Our target is N-(5'-phosphoribosyl)anthranilate isomerase from Candidatus Roizmanbacteria.

Here is its sequence: MKTKICGIQSVVDAQIVIQASADYIGLNFVRSSKRRVNMDTARQIIQLTHSMPSDIKTVGVFQNQTSDYVNMVADNLDLDFVQLHGDETPEFCTRIERSIIKTFSLEPRFDVEKISRYMNKYKVAHFLVDRQVQGEGEPLPVDQLRELAKRTPFFLAGGLTPNNVTSIARTVNPFGLDVAGGVEREGQIDKKKVNEFVKNLLNLPSIPSLPRRGLKRGGEHYI

And here is the minibinder we start from: MNEETLLKYVKKLKNEKIIKEQEEIVRKKFAEGKIEEAFTNLANAILDRIQDLEGDPDAEEDVKNLKELNREIRKEQRRRKRARQ

Predicted complex (target, then binder):
């Protein structure tokens, strides 16, 4: 199961993520984000990913920015992916030069059929389902998320921590898991939490991916 | 492209504090023989500046000019890379 650690703002934090063997590292370029990184720091982080023996993929996060800006940042940093976290349309995505992760923010209760049809309008490399339930404490709709994951592979984000990730991964069976705040302490990436998050996914029983015809990832488990 | 040309490009950032900081970096990198780092630093500053100005209707022309400048810097970086091969 894939792991994505997002909101990385320093070379020290990037080293933690790479050494934990995460699959994706996320850098945030959204101006209003508390996790925003500047270009100089971003370039140092990208250089680190190339200098270490790692297959980690680099992801730049954007929200409702111009396609010119997104493409310029991605070209200057040689990003593997761009993540579009806003209201970007399928047509907007045709103007993006790099592989895309498209984010869909879900309400606590959603219609699986409607969301699946909406997601299928996008021709992108990956989907990310983000549950933005800040301060409400509502439980995750794991049955609906599991049903959605059967239709379309996605990264699951929102409310993930080292303590809950194993149960959520087993129940939902997503393509991957995305975390930012759940591995932070006082607004900073915490090495122990990052290592626990990744380790807890490695300690799962082997969950075979149920491939789509001719593909390899995003399946259901059986023994 | 030489140090004086890059110093002229820095002035297009149109913010006195940022211009002063970037001029110092360009001069330092050239004195150290780190010319490729000077280009990279300027490209980074241009993109950060575009992000800061994005969405300000009074800055639309500045954003356009900075985008053109970024394209010129990237073109020179690619030319220099080919010349080293």
């Amino acid at each position: 199961m894939k792991t994505k650690i997002c909101g990385i703002q320093s070379v020290v934090d990037a080293q933690i993520v790479i050494q934990a063997s995460a699959d994706y590292i996320g850098l945030n370029f959204v101006r209003s984000s508390k996790r925003r990184v500047n270009m100089d720091t971003a370039r140092q982080i990208i250089q680190l990913t190339h200098s270490m023996p790692s297959d980690i993929k680099t992801v730049g996060v954007f929200q409702n920015q111009t396609s010119d800006y997104v493409n310029m940042v991605a070209d200057n940093l040689d990003l593997d992916f761009v993540q579009l976290h806003g209201d970007e349309t399928p047509e907007f995505c045709t103007r993006i030069e790099r592989s895309i992760i498209k984010t869909f923010s879900l309400e606590p209760r959603f219609d699986v059929e409607k969301i699946s049809r909406y997601m299928n309008k996008y021709k992108v490399a990956h989907f990310l389902v983000d549950r933005q339930v800040q301060g409400e404490g509502e439980p995750l709709p794991v049955d609906q998320l599991r049903e959605l994951a059967k239709r379309t592979p996605f990264f699951l984000a929102g409310g993930l921590t080292p303590n809950n990730v194993t149960s959520i991964a087993r129940t939902v069976n997503p393509f991957g898991l995305d975390v930012a705040g759940g591995v932070e302490r006082e607004g900073q990436i915490d090495k122990k939490k990052v290592n626990e998050f990744v380790k807890n996914l490695l300690n799962l029983p082997s969950i075979p991916s149920l491939p789509r015809r001719g593909l390899k990832r995003g399946g259901e488990h059986y023994i | 492209m030489n140090e004086e040309t890059l110093l002229k490009y820095v002035k297009k950032l149109k913010n006195e504090k940022i211009i002063k900081e970037q001029e110092e970096i360009v001069r330092k990198k050239f004195a150290e023989g780190k010319i490729e780092e000077a280009f990279t630093n300027l490209a980074n500053a241009i993109l950060d500046r575009i992000q800061d100005l994005e969405g300000d209707p009074d800055a639309e022309e500045d954003v356009k000019n900075l985008k053109e400048l970024n394209r010129e810097i990237r073109k020179e970086q690619r030319r220099r890379k080919r010349a080293r091969q």

Every structure and every shift in binding we discuss is predicted by computation rather than measured.

## Trial 1: V63->I

The likely effect of V63->I is that binding gets neither stronger nor weaker. This position is on the binder's fourth helix, and neither valine nor isoleucine makes lasting contact with the target, so the extra carbon presumably has little to act on. We keep the starting design.

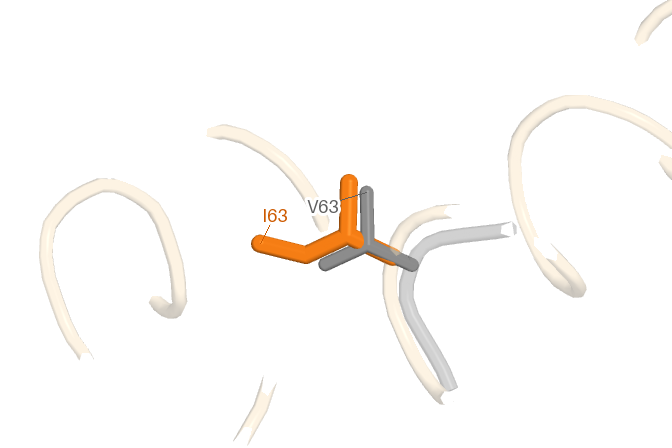
V63->I, with the old side chain gray and the new one orange; target residues, blue in close-ups, are too distant to appear here. Here and below, any dashes link polar atoms that lie close in one sampled model; a bond that most other predictions lack is treated as absent in the text.

## Trial 2: Q51->D

For Q51->D, on the third helix, predicted binding is far lower. The glutamine hydrogen-bonds to the target's F29 backbone and to R36, and rests against its R31, R36 and Y69. With aspartate, the binder cannot be placed reliably. An acid might look attractive near arginines, but it is shorter and has no amide to donate a hydrogen bond, which may be what that backbone needs. Glutamine stays.

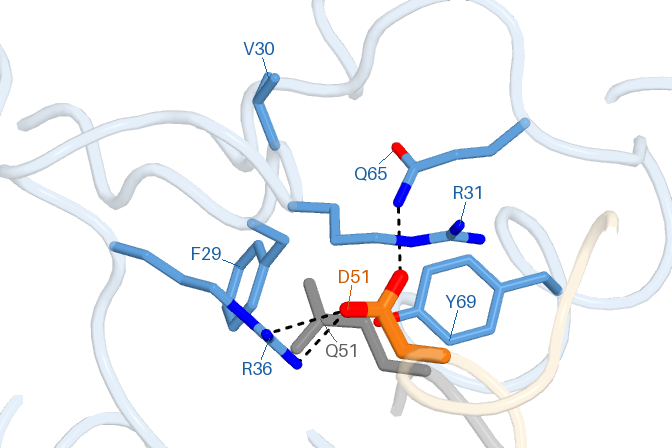
Q51->D among target residues including F29, R31, R36 and Y69.

## Trial 3: N44->I

After N44->I, modelled binding is worse than that of the best design so far. On the third helix, asparagine lies against the target's M39, while isoleucine reaches its Y69 and V73 too. That sounds like better hydrophobic packing, but the binder also sits differently, and the local contacts alone don't explain the loss. We keep asparagine.

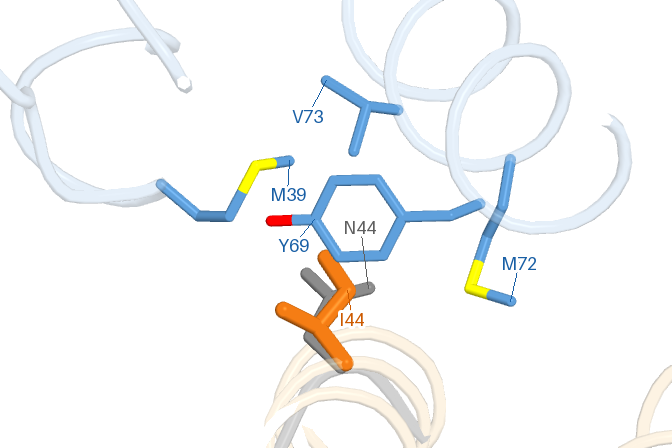
N44->I with target M39, Y69, M72 and V73, the old binder overlaid on the new pose.

## Trial 4: L47->F

Engagement of the target by the L47->F variant is predicted to wane sharply. From the third helix, leucine nestles into a mostly hydrophobic patch formed by the target's M39, M72, V73 and N76. Phenylalanine yields no trustworthy arrangement, which suggests that its rigid ring is too bulky for the space. Leucine remains.

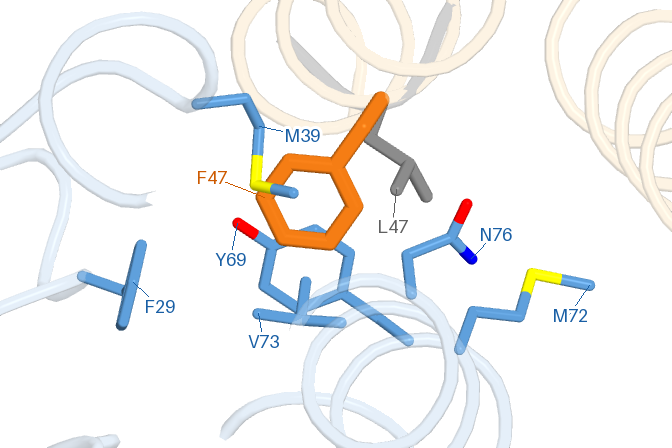
L47->F overlaid on the earlier pose, with target residues including M39, M72, V73 and N76.

## Trial 5: L47->F and R71->E

The variant combining L47->F and R71->E is computed to be strongly affinity-lowering. Beforehand, the binder's L47 fills its patch and its R71, on the fourth helix, leans on the target's M72; afterward, no dependable complex emerges. Phenylalanine is already damaging alone, so we learn only that glutamate doesn't rescue it. We take neither change.

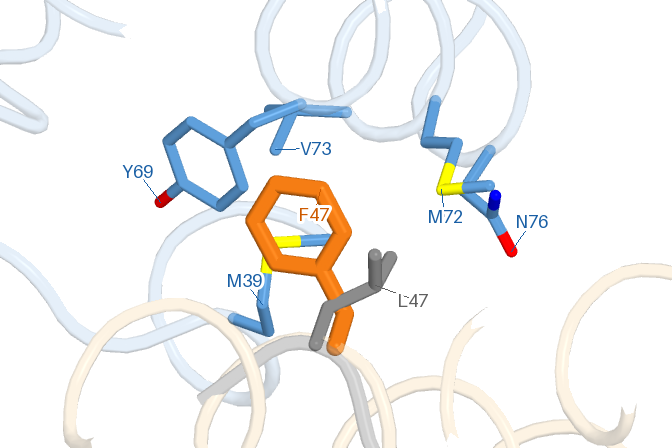
L47->F from this pair, overlaid on the earlier pose beside target M39, Y69, M72, V73 and N76.

## Trial 6: L47->I

Once L47->I is introduced, the predicted interaction persists essentially unaltered. Isoleucine still meets the target's M39, M72 and N76, though no longer V73. Meanwhile, the target's M72 gains contact with the binder's I50 and loses it with the binder's R71. The patch seems to tolerate another aliphatic side chain of the same size, but with nothing gained, we keep leucine.

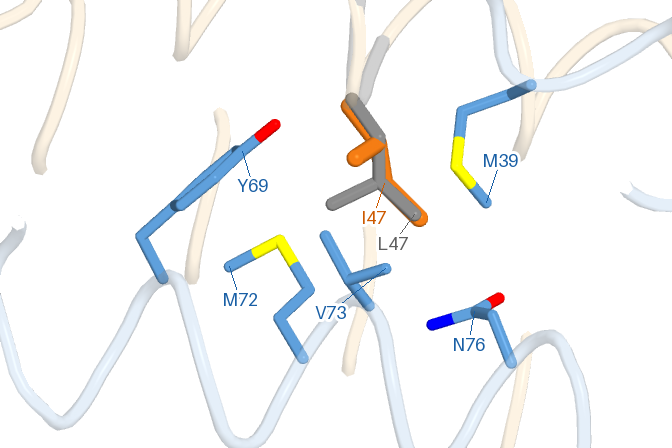
L47->I against target M39, Y69, M72, V73 and N76.

## Trial 7: N41->L and D52->M

The likely effect of N41->L with D52->M, both on the third helix, is that binding gets stronger. Position 41 only grazes the target's D40, before and after. At 52, methionine gives up aspartate's salt bridge to the target's R36, keeps the backbone hydrogen bond to its R31, and now lies against that arginine. The binder's E54 also comes to rest on the target's T66.

The added packing may outweigh the lost charge pair, but we cannot credit either change alone. Both go forward in the best design so far.

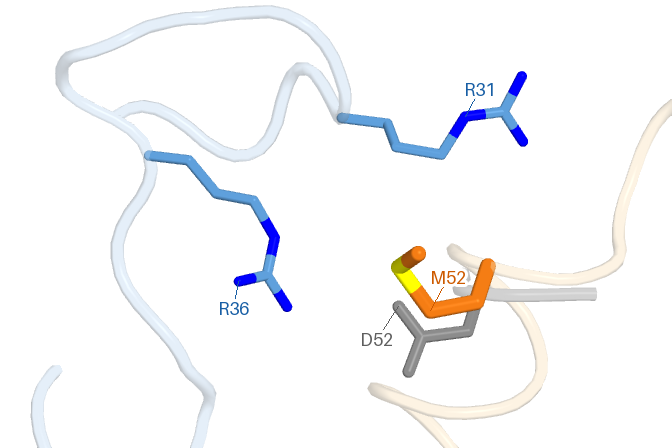
D52->M beside target R31 and R36.

## Trial 8: L41->D

For L41->D, computed binding to the target is lower. Where leucine merely brushes the target's D40, aspartate puts a negative charge beside another, and the binder's N44 loses a hydrogen bond to that same D40. Repulsion is the natural reading. We stay with leucine.

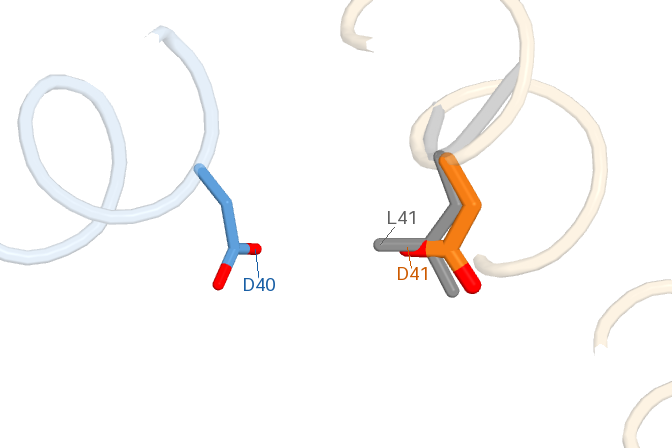
L41->D next to target D40.

## Trial 9: D48->E

After D48->E, expected binding is far worse than that of the best design so far. This third-helix aspartate forms a salt bridge with the target's R36, fits against its N38 and M39, and hydrogen-bonds to the M39 backbone. Glutamate keeps the charge, yet leaves the binder without a reliable placement. Its extra carbon probably carries the acid past the spot where that backbone bond can form. Aspartate stays.

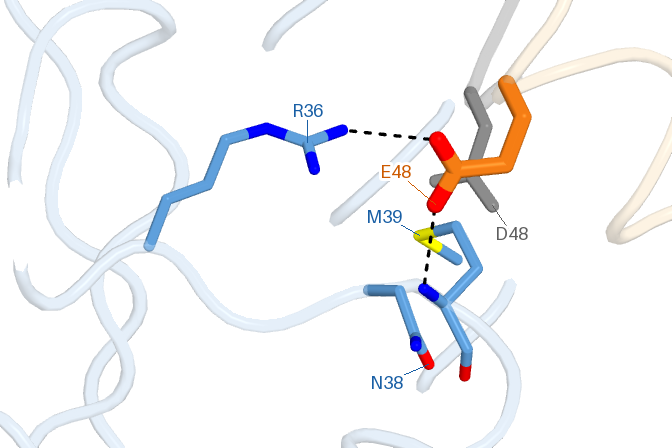
D48->E with target R36, N38 and M39.

## Trial 10: K67->Y

With K67->Y, modelled engagement of the target falls steeply. From the fourth helix, lysine hydrogen-bonds to the target's T66 and runs along its D68 and M72. Tyrosine gives no credible complex to inspect, but a flexible, positive side chain plausibly suits this spot near an acid better than a broad ring does. We retain lysine.

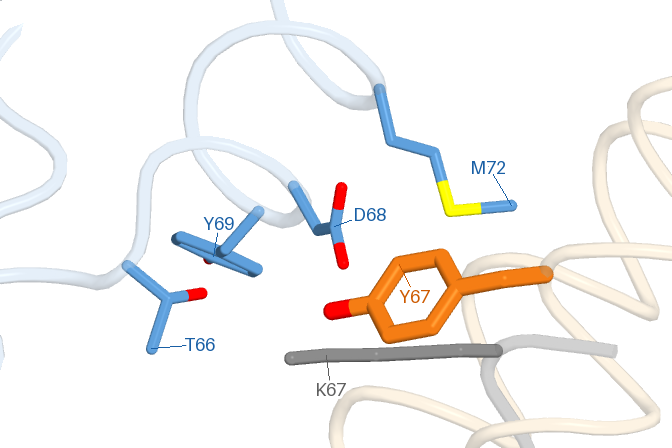
K67->Y near target T66, D68, Y69 and M72.

## Trial 11: D48->Y

The D48->Y variant is predicted to be severely affinity-lowering. Aspartate's contacts with the target's R36, N38 and M39 give way to a complex too uncertain to read. Tyrosine removes the charge and adds bulk, and either could spoil a close fit against the backbone. We discard it.

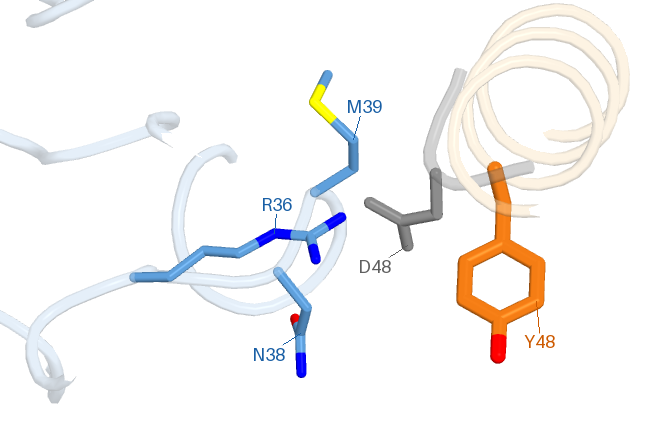
D48->Y beside target R36, N38 and M39.

## Trial 12: D48->E and R74->L

Once D48->E and R74->L are introduced, the computed interaction weakens greatly, and no convincing arrangement remains. Besides altering the aspartate at the target's M39, we remove a fourth-helix arginine that holds the target's D75 through packing, a salt bridge and a hydrogen bond to its backbone. Leucine cannot supply those polar bonds, but D48->E alone is so costly that we can't tell what R74->L contributes. Neither is kept.

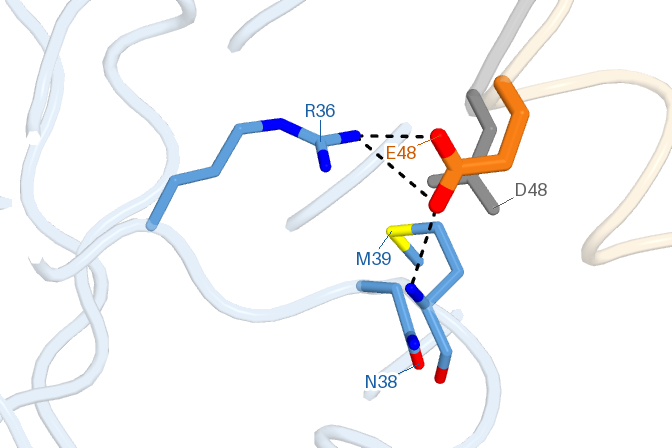
D48->E from this pair, with target R36, N38 and M39.

## Trial 13: D48->E and M52->E

The likely effect of D48->E with M52->E is that binding gets much weaker. Beforehand, the binder's D48 pairs with the target's R36, and the binder's M52 rests on the target's R31; afterward, the placement is unreliable. Returning an acid to 52, near those arginines, apparently cannot compensate for lengthening 48. We drop both.

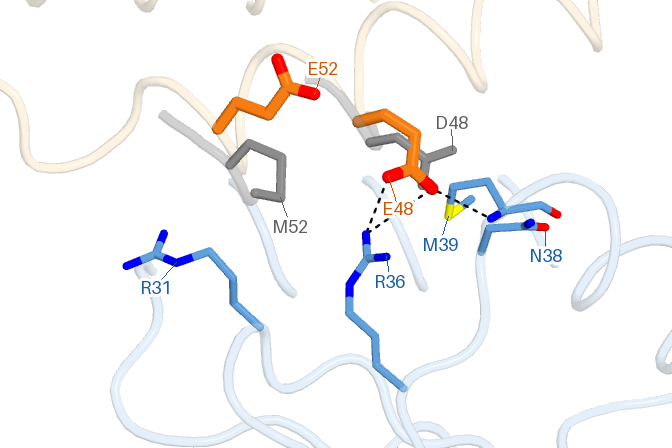
D48->E and M52->E with target R31, R36, N38 and M39.

## Trial 14: Q51->N

For Q51->N, predicted binding is higher. Asparagine preserves the hydrogen bonds to the target's F29 backbone and R31, the latter through its own backbone, and still lies against the target's Y69. It gives up glutamine's bond to R36 and its packing against the target arginines, and the binder's M52 stops leaning on R31. In exchange, asparagine hydrogen-bonds to the target's Q65 and Y69.

The shorter amide seems better placed among these partners. Recall that aspartate, of similar size, fares badly in the starting design, so shortness alone is unlikely to be the reason. Asparagine joins the best design so far.

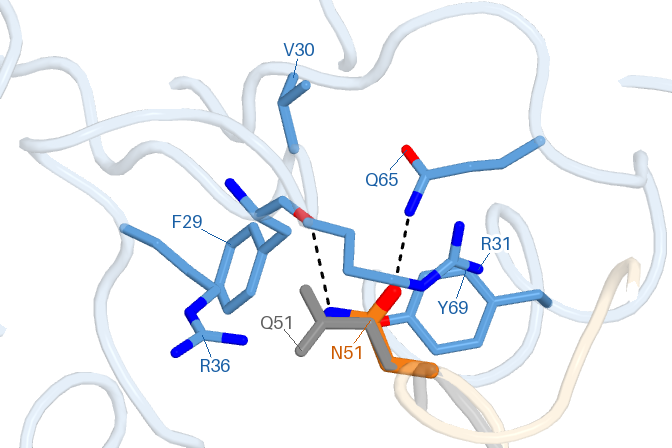
Q51->N among target residues including F29, R31, Q65 and Y69.

## Trial 15: L41->K

After L41->K, modelled binding is better than that of the best design so far. Leucine hardly reaches the target's D40, whereas lysine settles against it and forms a salt bridge, although the binder's N44 loses a hydrogen bond to the target's R43. Since a negative charge here hurts and a positive one helps, charge complementarity is the likely explanation. We keep lysine.

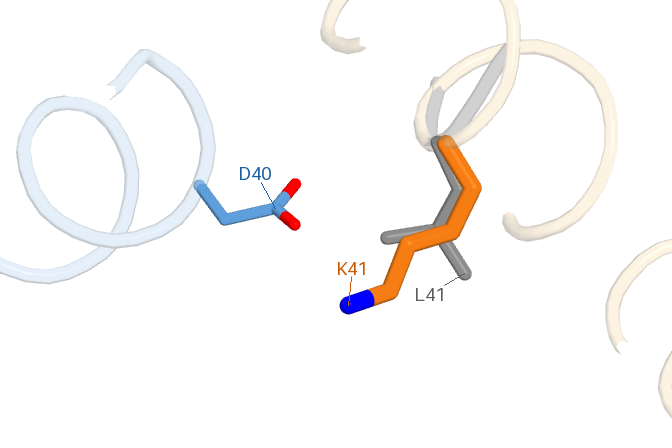
L41->K next to target D40.

## What this target wants

The best design overall carries K41, N51 and M52, and is predicted to bind far better than the start, with a confidently modelled interface.

Here is its sequence: MNEETLLKYVKKLKNEKIIKEQEEIVRKKFAEGKIEEAFTKLANAILDRINMLEGDPDAEEDVKNLKELNREIRKEQRRRKRARQ

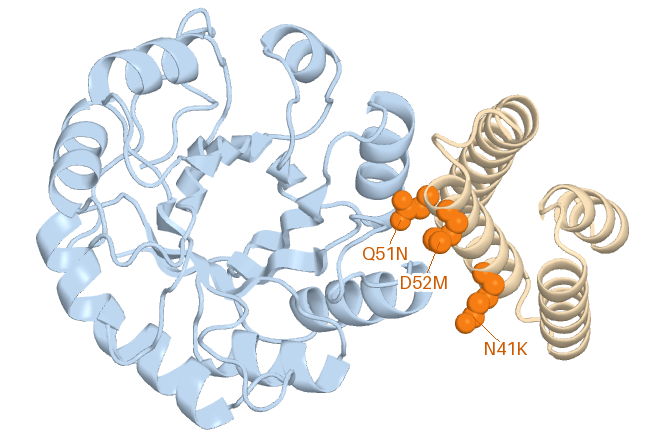
The whole final complex, with the target pale blue, the binder pale orange and side chains that differ from the start as orange spheres.

The binder's third and fourth helices carry the interface. On the third, the predictions favor a positive charge at 41 facing the target's D40, and asparagine over isoleucine at 44. They favor leucine or isoleucine at 47 for the patch around the target's M39 and M72, aspartate at 48 against the M39 backbone, and an amide at 51, preferably asparagine, for the target's F29, Q65 and Y69. Methionine at 52 is supported only as part of a pair of changes.

On the fourth helix, they favor lysine over tyrosine at 67. The binder's R71 pairs with the target's D68, and the binder's R74 and R78 with the target's D75, suggesting that long, positive side chains suit this acidic stretch, though no trial isolates those arginines.

The predictions steer us away from aromatic rings at 47, 48 and 67, from acids at 41 and 51, and from even one extra carbon in the acid at 48.